# Fitting a helical minibinder to ribosomal protein S11

This site on ribosomal protein S11 from Mycosphaerellaceae, possibly a single domain of the protein, poses a mixed chemical problem. Strands bearing aromatic, small polar and aliphatic side chains lie among loops rich in lysine and arginine. A 76-residue minibinder has to cover this surface while accommodating the charged and polar groups it buries. All structures here are computed, and so is every verdict on whether a mutation strengthens, weakens or preserves binding; nothing is measured.

Target sequence: MTSPGEREKPYRLHVYATKHNTHLTFSKMVDVLLSLSAGNIGFRKAGRGSYDAAYQLGAFALKQMQEKGMLRDLHSLQVVMRGYGAGREAMTKIILGSEGRFIRNKITSVVDATRLKQGGPRSKKPRRLG

Starting binder sequence: SEEKVKELKKITKNTLKQIKNIIEGFLEDIDFLIEDIESAKSIEEIKEELEDFEEDLEIYAEMIFLHLNALKQRLQ

The predicted pose of the binder on its target:
Amino acid sequence: MTSPGEREKPYRLHVYATKHNTHLTFSKMVDVLLSLSAGNIGFRKAGRGSYDAAYQLGAFALKQMQEKGMLRDLHSLQVVMRGYGAGREAMTKIILGSEGRFIRNKITSVVDATRLKQGGPRSKKPRRLG
Amino acid sequence: SEEKVKELKKITKNTLKQIKNIIEGFLEDIDFLIEDIESAKSIEEIKEELEDFEEDLEIYAEMIFLHLNALKQRLQ
């Protein structure tokens, strides 16, 4: 149970998973605290879109967030996933694995912001996290 | 004040550098999408690649606006 002020601080982890790249943006309300891509950590060309690049990016980003104290005030986190690139699966694995254990129980929602090609609204089974 | 202007210049430059980095990443994605189109063997495959391109464009635009909106809030 969090205080009212803590619930009014929307933290978001944006996972942008394009076909050829993964980009992670961590924000607190309107402030961007971290913005990194697979290219920023040294993956180039065809490797940028790989699962391995996305996994290493996620691990690196979480380490940076921890080292810079960004997780200290974190009580509620929304994860926003966009796109169907390898970064989507890699970040899901990180969140469910050991690297994500310090944020996993803070996640209050996982939002799929990817545009779907099917017509009309469809029910989507909620994700079950921790 | 002069200190406020200096601080805003620094924040603005950093934001623009982040946006430039995002754009550079998109340019590389376009090169791959061109290669994917060159490899396409049917009209349906070309349509699929164009849908992928539209999705990627929207994603990169969202990233750019996220950074731009963050900057605009700090200018208030």
């Amino acid at each position: 149970m969090t205080s009212p002020g803590e619930r009014e601080k929307p933290y978001r982890l944006h996972v942008y998973a394009t076909k050829h790249n993964t980009h992670l943006t961590f924000s607190k309300m309107v402030d961007v605290l971290l913005s990194l891509s697979a290219g920023n950590i040294g993956f180039r060309k065809a490797g940028r879109g790989s699962y391995d690049a996305a996994y290493q990016l996620g691990a690196f980003a979480l380490k940076q967030m921890q080292e810079k104290g960004m997780l200290r005030d974190l009580h509620s986190l929304q994860v926003v996933m966009r796109g169907y690139g390898a970064g989507r699966e890699a970040m899901t694995k990180i969140i469910l694995g050991s690297e994500g254990r310090f944020i996993r129980n803070k996640i209050t929602s996982v939002v799929d912001a990817t545009r779907l090609k099917q017509g009309g609204p469809r029910s989507k089974k909620p994700r079950r996290l921790g | 004040s002069e200190e406020k202007v200096k601080e805003l210049k620094k924040i603005t430059k950093n934001t623009l550098k982040q946006i430039k980095n995002i754009i550079e990443g998109f340019l590389e994605d376009i090169d791959f999408l061109i290669e994917d189109i060159e490899s396409a063997k049917s009209i349906e495959e070309i349509k699929e690649e164009l849908e992928d391109f539209e999705e990627d464009l929207e994603i990169y635009a969202e990233m750019i606006f996220l950074h731009l909106n963050a900057l605009k809030q700090r200018l208030q």

Every mutation is in the binder, and each mutant is built on, and compared with, the best design so far.

## Asn21 to Tyr, Arg74 to Asp

With Asn21 to Tyr and Arg74 to Asp, predicted binding is weaker. In the first helix, Asn21 hydrogen-bonds to target Asn40, which the tyrosine only grazes. In the second, Arg74 forms a salt bridge with target Asp31, whereas aspartate puts like charges together. Either change could be responsible, and neither is kept.

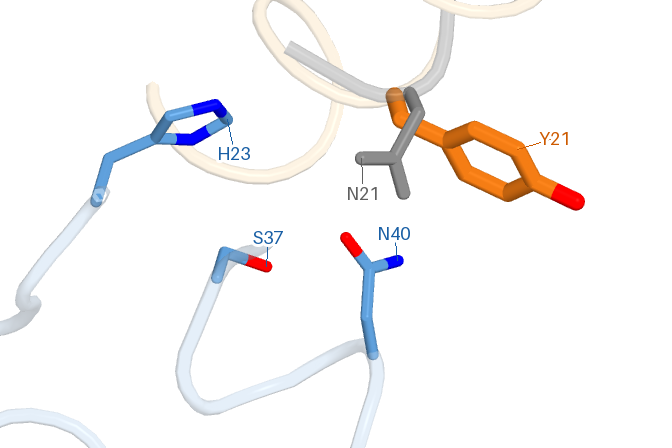
Asn21 to Tyr near target His23, Ser37 and Asn40, with the old side chain gray, the new one orange and target residues blue. Each close-up shows one of several predicted models, with close polar atoms joined by dashes; some don't hold up in repeat predictions, and the text doesn't count them.

## Asp36 to His, Glu58 to Tyr, Ile59 to Gln

Asp36 to His, Glu58 to Tyr and Ile59 to Gln leave predicted binding about the same. His36 gives up the aspartate's bonds to target Lys19 and His20. Tyr58 rests against target Arg115 in place of salt bridges to it and Arg82. Gln59 loses isoleucine's contact with target Tyr16 but hydrogen-bonds to the backbone of Ala17 and Arg82. Gains may offset losses; the starting design stays.

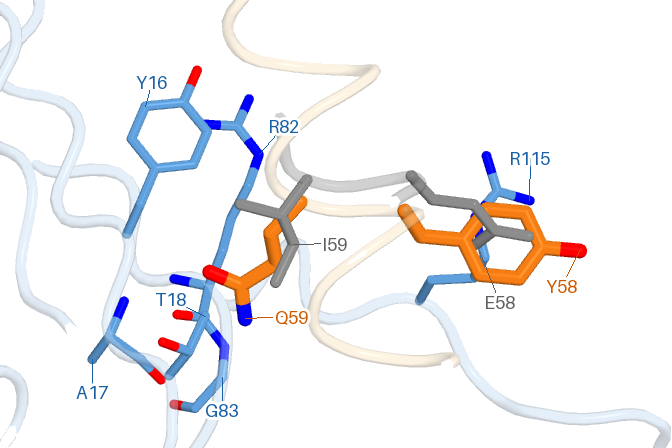
Ile59 to Gln and Glu58 to Tyr, with target Tyr16, Ala17, Thr18, Arg82 and Arg115.

## Asn21 to Arg, Glu28 to Phe, Asp29 to Phe

The mutant carrying Asn21 to Arg, Glu28 to Phe and Asp29 to Phe is predicted to bind far worse. It cannot be placed reliably, so its contacts are unknown. Both original acids pair with target Arg48, and removing them while adding a positive charge plausibly suits this basic patch poorly.

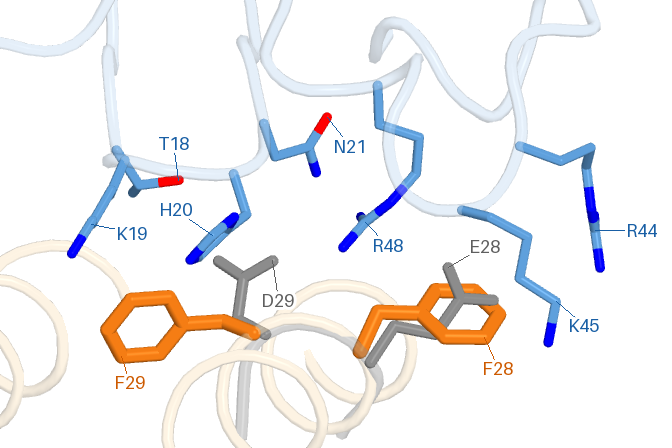
Asp29 to Phe and Glu28 to Phe, laid onto the earlier design's pose near target His20, Lys45 and Arg48.

## Asp56 to Glu

Asp56 to Glu makes no clear difference to predicted binding. This second-helix acid lies against target Thr18 at either length, and glutamate adds a hydrogen bond to the backbone of target Lys19. The extra bond brings no evident benefit, and Asp56 stays.

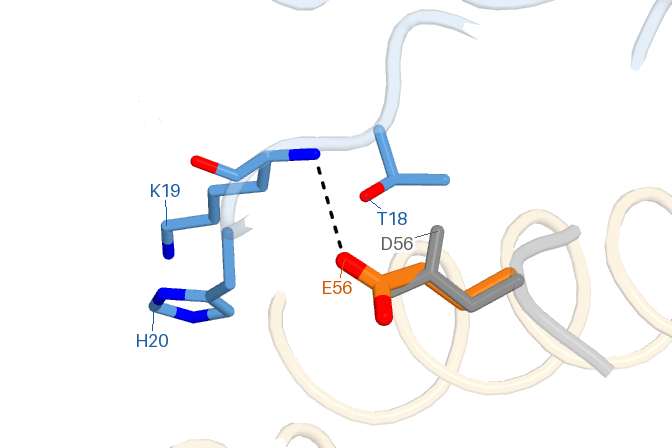
Asp56 to Glu beside target Thr18, Lys19 and His20.

## Met63 to Leu, Ala70 to Val

Together, Met63 to Leu and Ala70 to Val are expected to hurt. Met63 nestles against target Tyr16 and His23, while Ala70 hardly reaches target Val30 and Val32. Branched leucine may fit those rings less well than flexible methionine, but the mutant's placement is too uncertain to tell, and the valine could also matter.

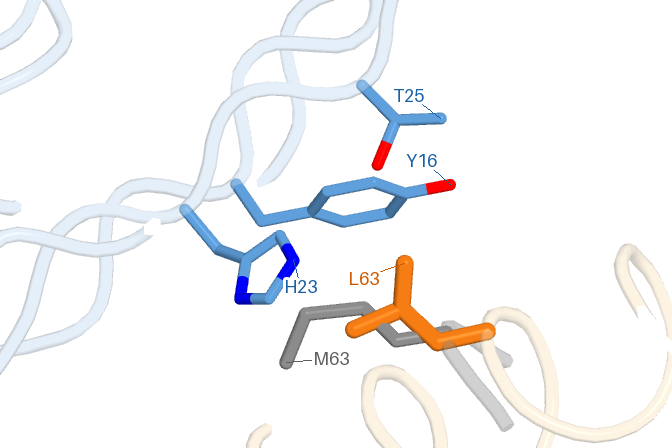
Met63 to Leu with target Tyr16, His23 and Thr25.

## Glu49 to Asp, Glu62 to Tyr

For Glu49 to Asp with Glu62 to Tyr, the predicted effect is negative. Originally Glu49 pairs with target Lys19, and Glu62 touches target Tyr16 while pairing with Arg82. Aspartate keeps its charge and tyrosine does not, which makes position 62 a suspect, though no dependable model of this complex emerges to check it.

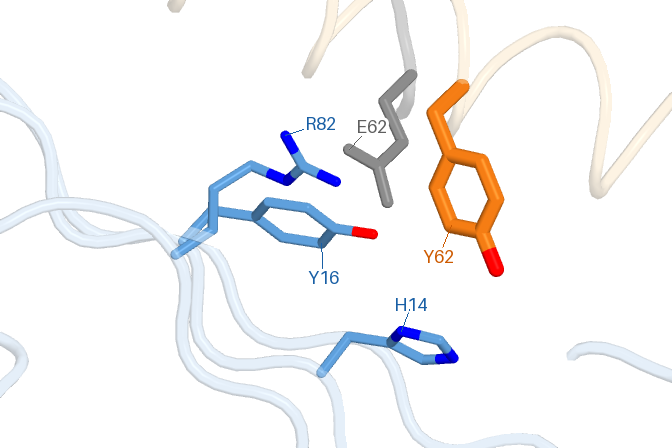
Glu62 to Tyr with target His14, Tyr16 and Arg82.

## Glu55 to Asp

Predicted binding is essentially unchanged by Glu55 to Asp. The glutamate only skirts target Arg82 and Arg115, while aspartate finds a salt bridge with target Lys117. Elsewhere some contacts form and others lapse, including that of binder Ile59 with target Arg82. This looks like an even exchange, and it is not adopted.

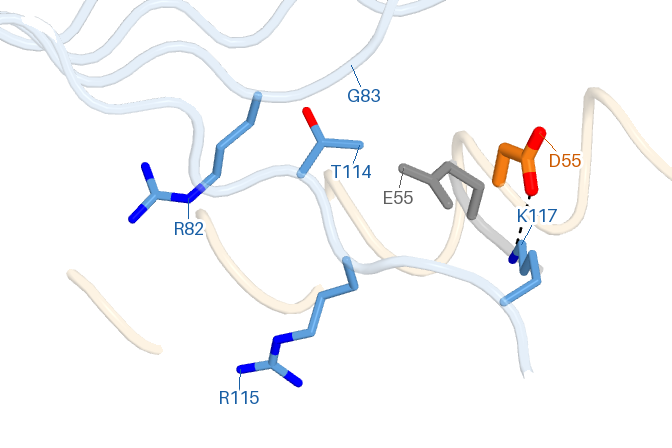
Glu55 to Asp among target Arg82, Gly83, Thr114, Arg115 and Lys117.

## Phe32 to Leu

Phe32 to Leu is predicted to bind better. Both side chains sit on the first helix against target His20, Lys45 and Ala46. New contacts appear elsewhere: binder Leu33 meets target His20, and binder Asp52 and Asp56 engage the side chain and backbone of target Lys19, respectively. The smaller residue may let the binder settle closer to this loop. This mutant becomes the best design so far.

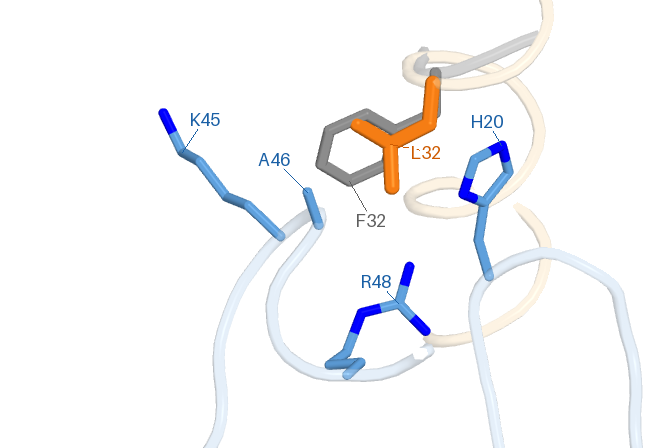
Phe32 to Leu with target His20, Lys45, Ala46 and Arg48.

## Leu32 to Val, Glu54 to Pro, Met63 to Lys

Predicted binding is much weaker with Leu32 to Val, Glu54 to Pro and Met63 to Lys. Val32 keeps leucine's partners. Lys63 still lies against target Tyr16 and His23 and even adds hydrogen bonds, while position 54 goes from marginal contact to none that lasts. Binder Asp36 loses its salt bridge to target Lys19. Proline probably disturbs the second helix, and burying lysine may be costly, but these effects cannot be separated.

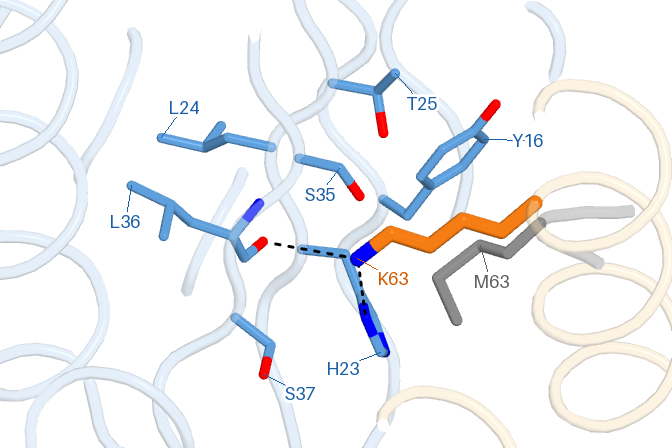
Met63 to Lys with target Tyr16, His23, Thr25 and Leu36.

## Glu28 to Asn, Asp29 to Arg

Glu28 to Asn plus Asp29 to Arg is expected to hurt badly. Asn28 still touches target Arg48, and Arg29 hydrogen-bonds to target His20 instead of Thr18, but neither can form the original salt bridges to Arg48. Binder Asp36 and Glu49 also let go of target Lys19. Turning this patch from negative to positive probably sets it against the target's own charge.

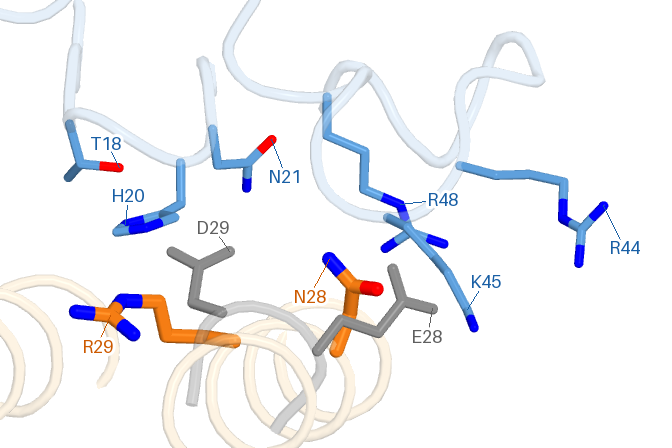
Asp29 to Arg and Glu28 to Asn near target Thr18, His20, Lys45 and Arg48.

## Glu49 to Leu

The Glu49 to Leu mutant is predicted to bind about as well as the best design so far. Its salt bridge with target Lys19 dwindles to a glancing contact, and binder Asp29 and Leu33 slip off target His20. Binder Asp36 and Asp52 also serve Lys19, which may make this acid dispensable. Glu49 nevertheless stays.

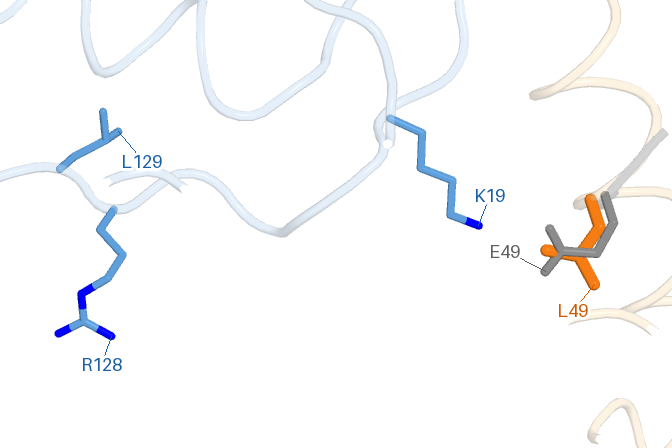
Glu49 to Leu with target Lys19, Arg128 and Leu129.

## Ile34 to Leu, His67 to Tyr

Ile34 to Leu with His67 to Tyr gives weaker predicted binding. Neither residue at 34 makes lasting contact with the target. Tyr67 preserves histidine's contact with target Val32 and its hydrogen bond to Ser35, and lies more fully against that serine. The contacts do not explain the decline.

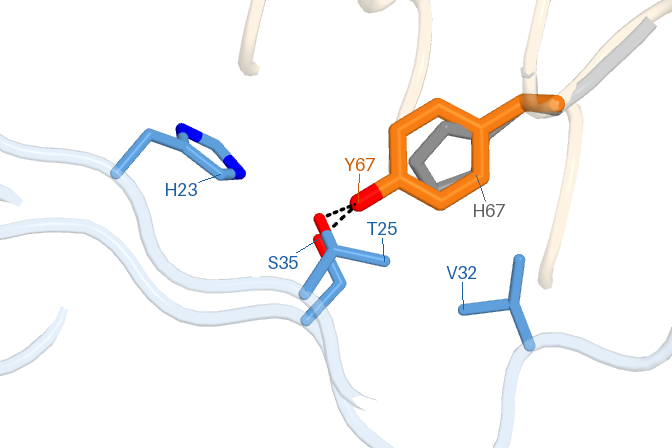
His67 to Tyr with target His23, Thr25, Val32 and Ser35.

## Gln18 to Asn, Leu33 to Thr, Ala70 to Leu

Gln18 to Asn, Leu33 to Thr and Ala70 to Leu are together expected to help. Leu70, late in the second helix, rests on target Val30, which alanine scarcely reaches. Asn18 comes just within range of target Val32 and Ser35, Thr33 largely withdraws from target His20, and binder His67 loses its bond to target Ser35. The new hydrophobic contact is a plausible cause, though it is not tested alone. All three mutations carry forward.

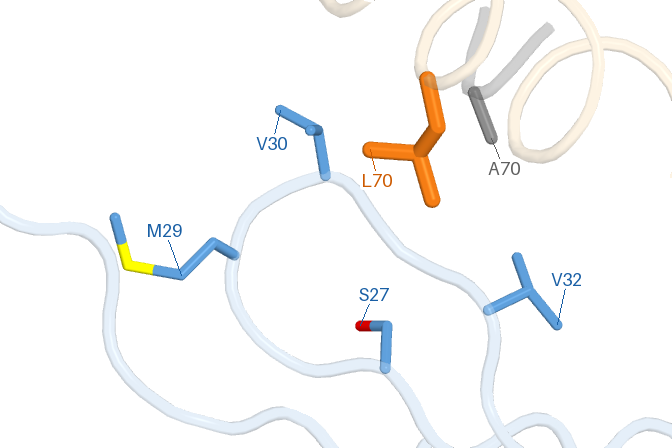
Ala70 to Leu with target Ser27, Met29, Val30 and Val32.

## Glu28 to Gln, Asp29 to Asn, Glu49 to Asp

With Glu28 to Gln, Asp29 to Asn and Glu49 to Asp, the binder is predicted to bind worse. Gln28 offers target Arg48 a hydrogen bond in place of a salt bridge, and Asn29 loses its hold on both Arg48 and Thr18. Asp49 still pairs with target Lys19 and adds Arg128. Since the amides closely match the acids in shape, lost charge is the likeliest explanation.

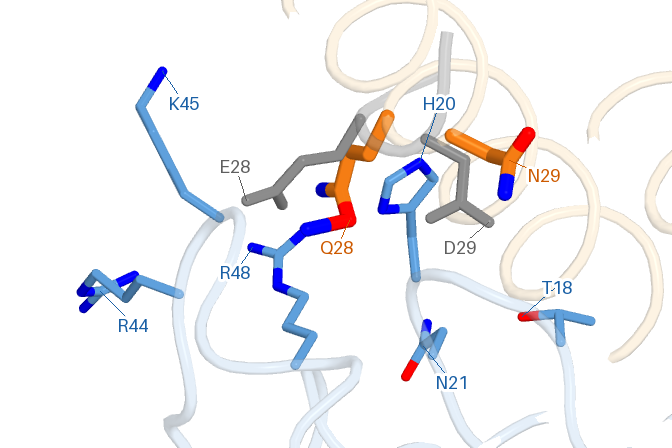
Asp29 to Asn and Glu28 to Gln near target Thr18, His20 and Arg48.

## Gly25 to Asp, Glu51 to Asp

The predicted effect of Gly25 to Asp with Glu51 to Asp is positive. Glycine, in the first helix, has little contact with the target. Asp25 hydrogen-bonds to target Asn21 and Ser37 and holds Arg48 through both a salt bridge and a backbone hydrogen bond. Binder Glu55 also gains a salt bridge with target Arg82. Position 51 stays clear of the target before and after, so Asp25 is the more likely contributor, though not isolated. Both mutations join the best design so far.

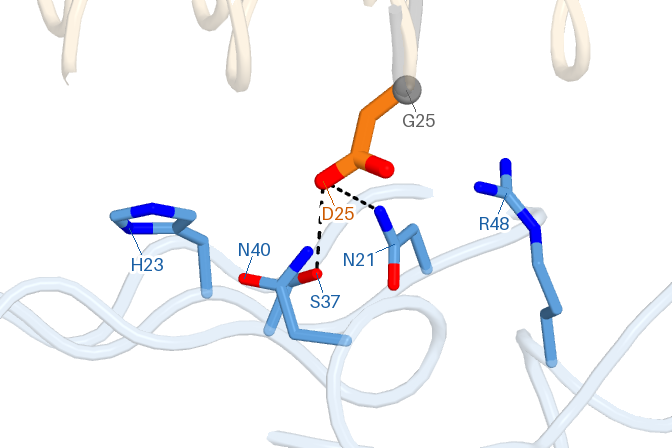
Gly25 to Asp with target Asn21, His23, Ser37, Asn40 and Arg48.

## Asn21 to Asp, Leu32 to Glu

Asn21 to Asp and Leu32 to Glu are predicted to be roughly neutral together. Asp21 drops the hydrogen bond to target Asn40. Glu32 keeps leucine's contacts with target His20 and Lys45 and bonds to the backbone of Ala46, suggesting that this spot can accept a polar side chain. One change may mask the other, and neither is retained.

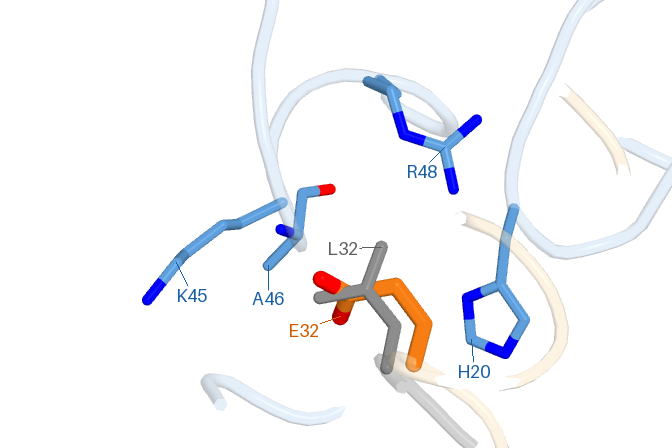
Leu32 to Glu with target His20, Lys45, Ala46 and Arg48.

## Asp25 to Leu

Asp25 to Leu makes predicted binding far weaker. Leucine touches target Gly39 and keeps the backbone bond to Arg48, but forfeits the salt bridge and the hydrogen bonds to target Asn21 and Ser37. Farther away, binder Asp52 and Glu58 lose salt bridges to target Lys124 and Arg82. This single mutation suggests that hydrophobic bulk cannot stand in for a carboxylate in this polar niche.

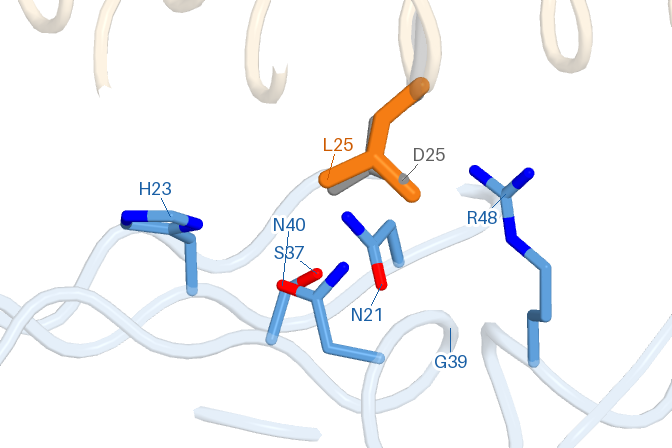
Asp25 to Leu with target Asn21, Ser37, Gly39, Asn40 and Arg48.

## What the predictions favor

The best design overall carries Gln18 to Asn, Gly25 to Asp, Phe32 to Leu, Leu33 to Thr, Glu51 to Asp and Ala70 to Leu. It is predicted to bind far better than the start, with a confidently modelled interface.

Final binder sequence: SEEKVKELKKITKNTLKNIKNIIEDFLEDIDLTIEDIESAKSIEEIKEELDDFEEDLEIYAEMIFLHLNLLKQRLQ

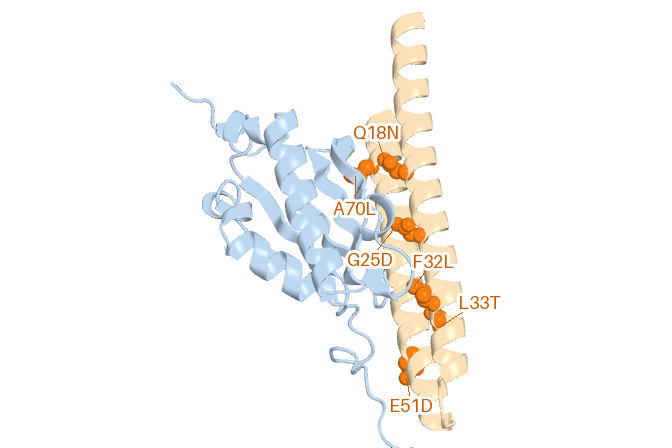
The whole final complex, with the target pale blue, the binder pale orange and side chains that differ from the start as orange spheres.

Above all, the predictions favor acids around target Arg48. Binder Asp25 has the most direct support, and every mutant that removes the charges at both 28 and 29 is predicted to bind worse. At binder position 32, leucine is preferred to phenylalanine against target His20 and Lys45.

Along the second helix, the modelled interface uses hydrophobic side chains: binder Ile59, Met63 and Leu66 around target Tyr16, and Leu70 on target Val30. Their individual contributions remain untested. Flanking binder acids meet target Lys19 from positions 36, 49 and 52, and Arg82 from 55, 58 and 62, while binder Arg74 pairs with target Asp31. Some of these charges appear replaceable, notably Glu49, and an extra polar contact alone need not improve predicted binding.

The changes to avoid are a hydrophobic residue at 25 and neutral or positive replacements for the acids at 28 and 29. On evidence from combined mutations only, the predictions also argue against proline within the second helix, replacing Met63 with leucine or lysine, and an acid facing target Asp31.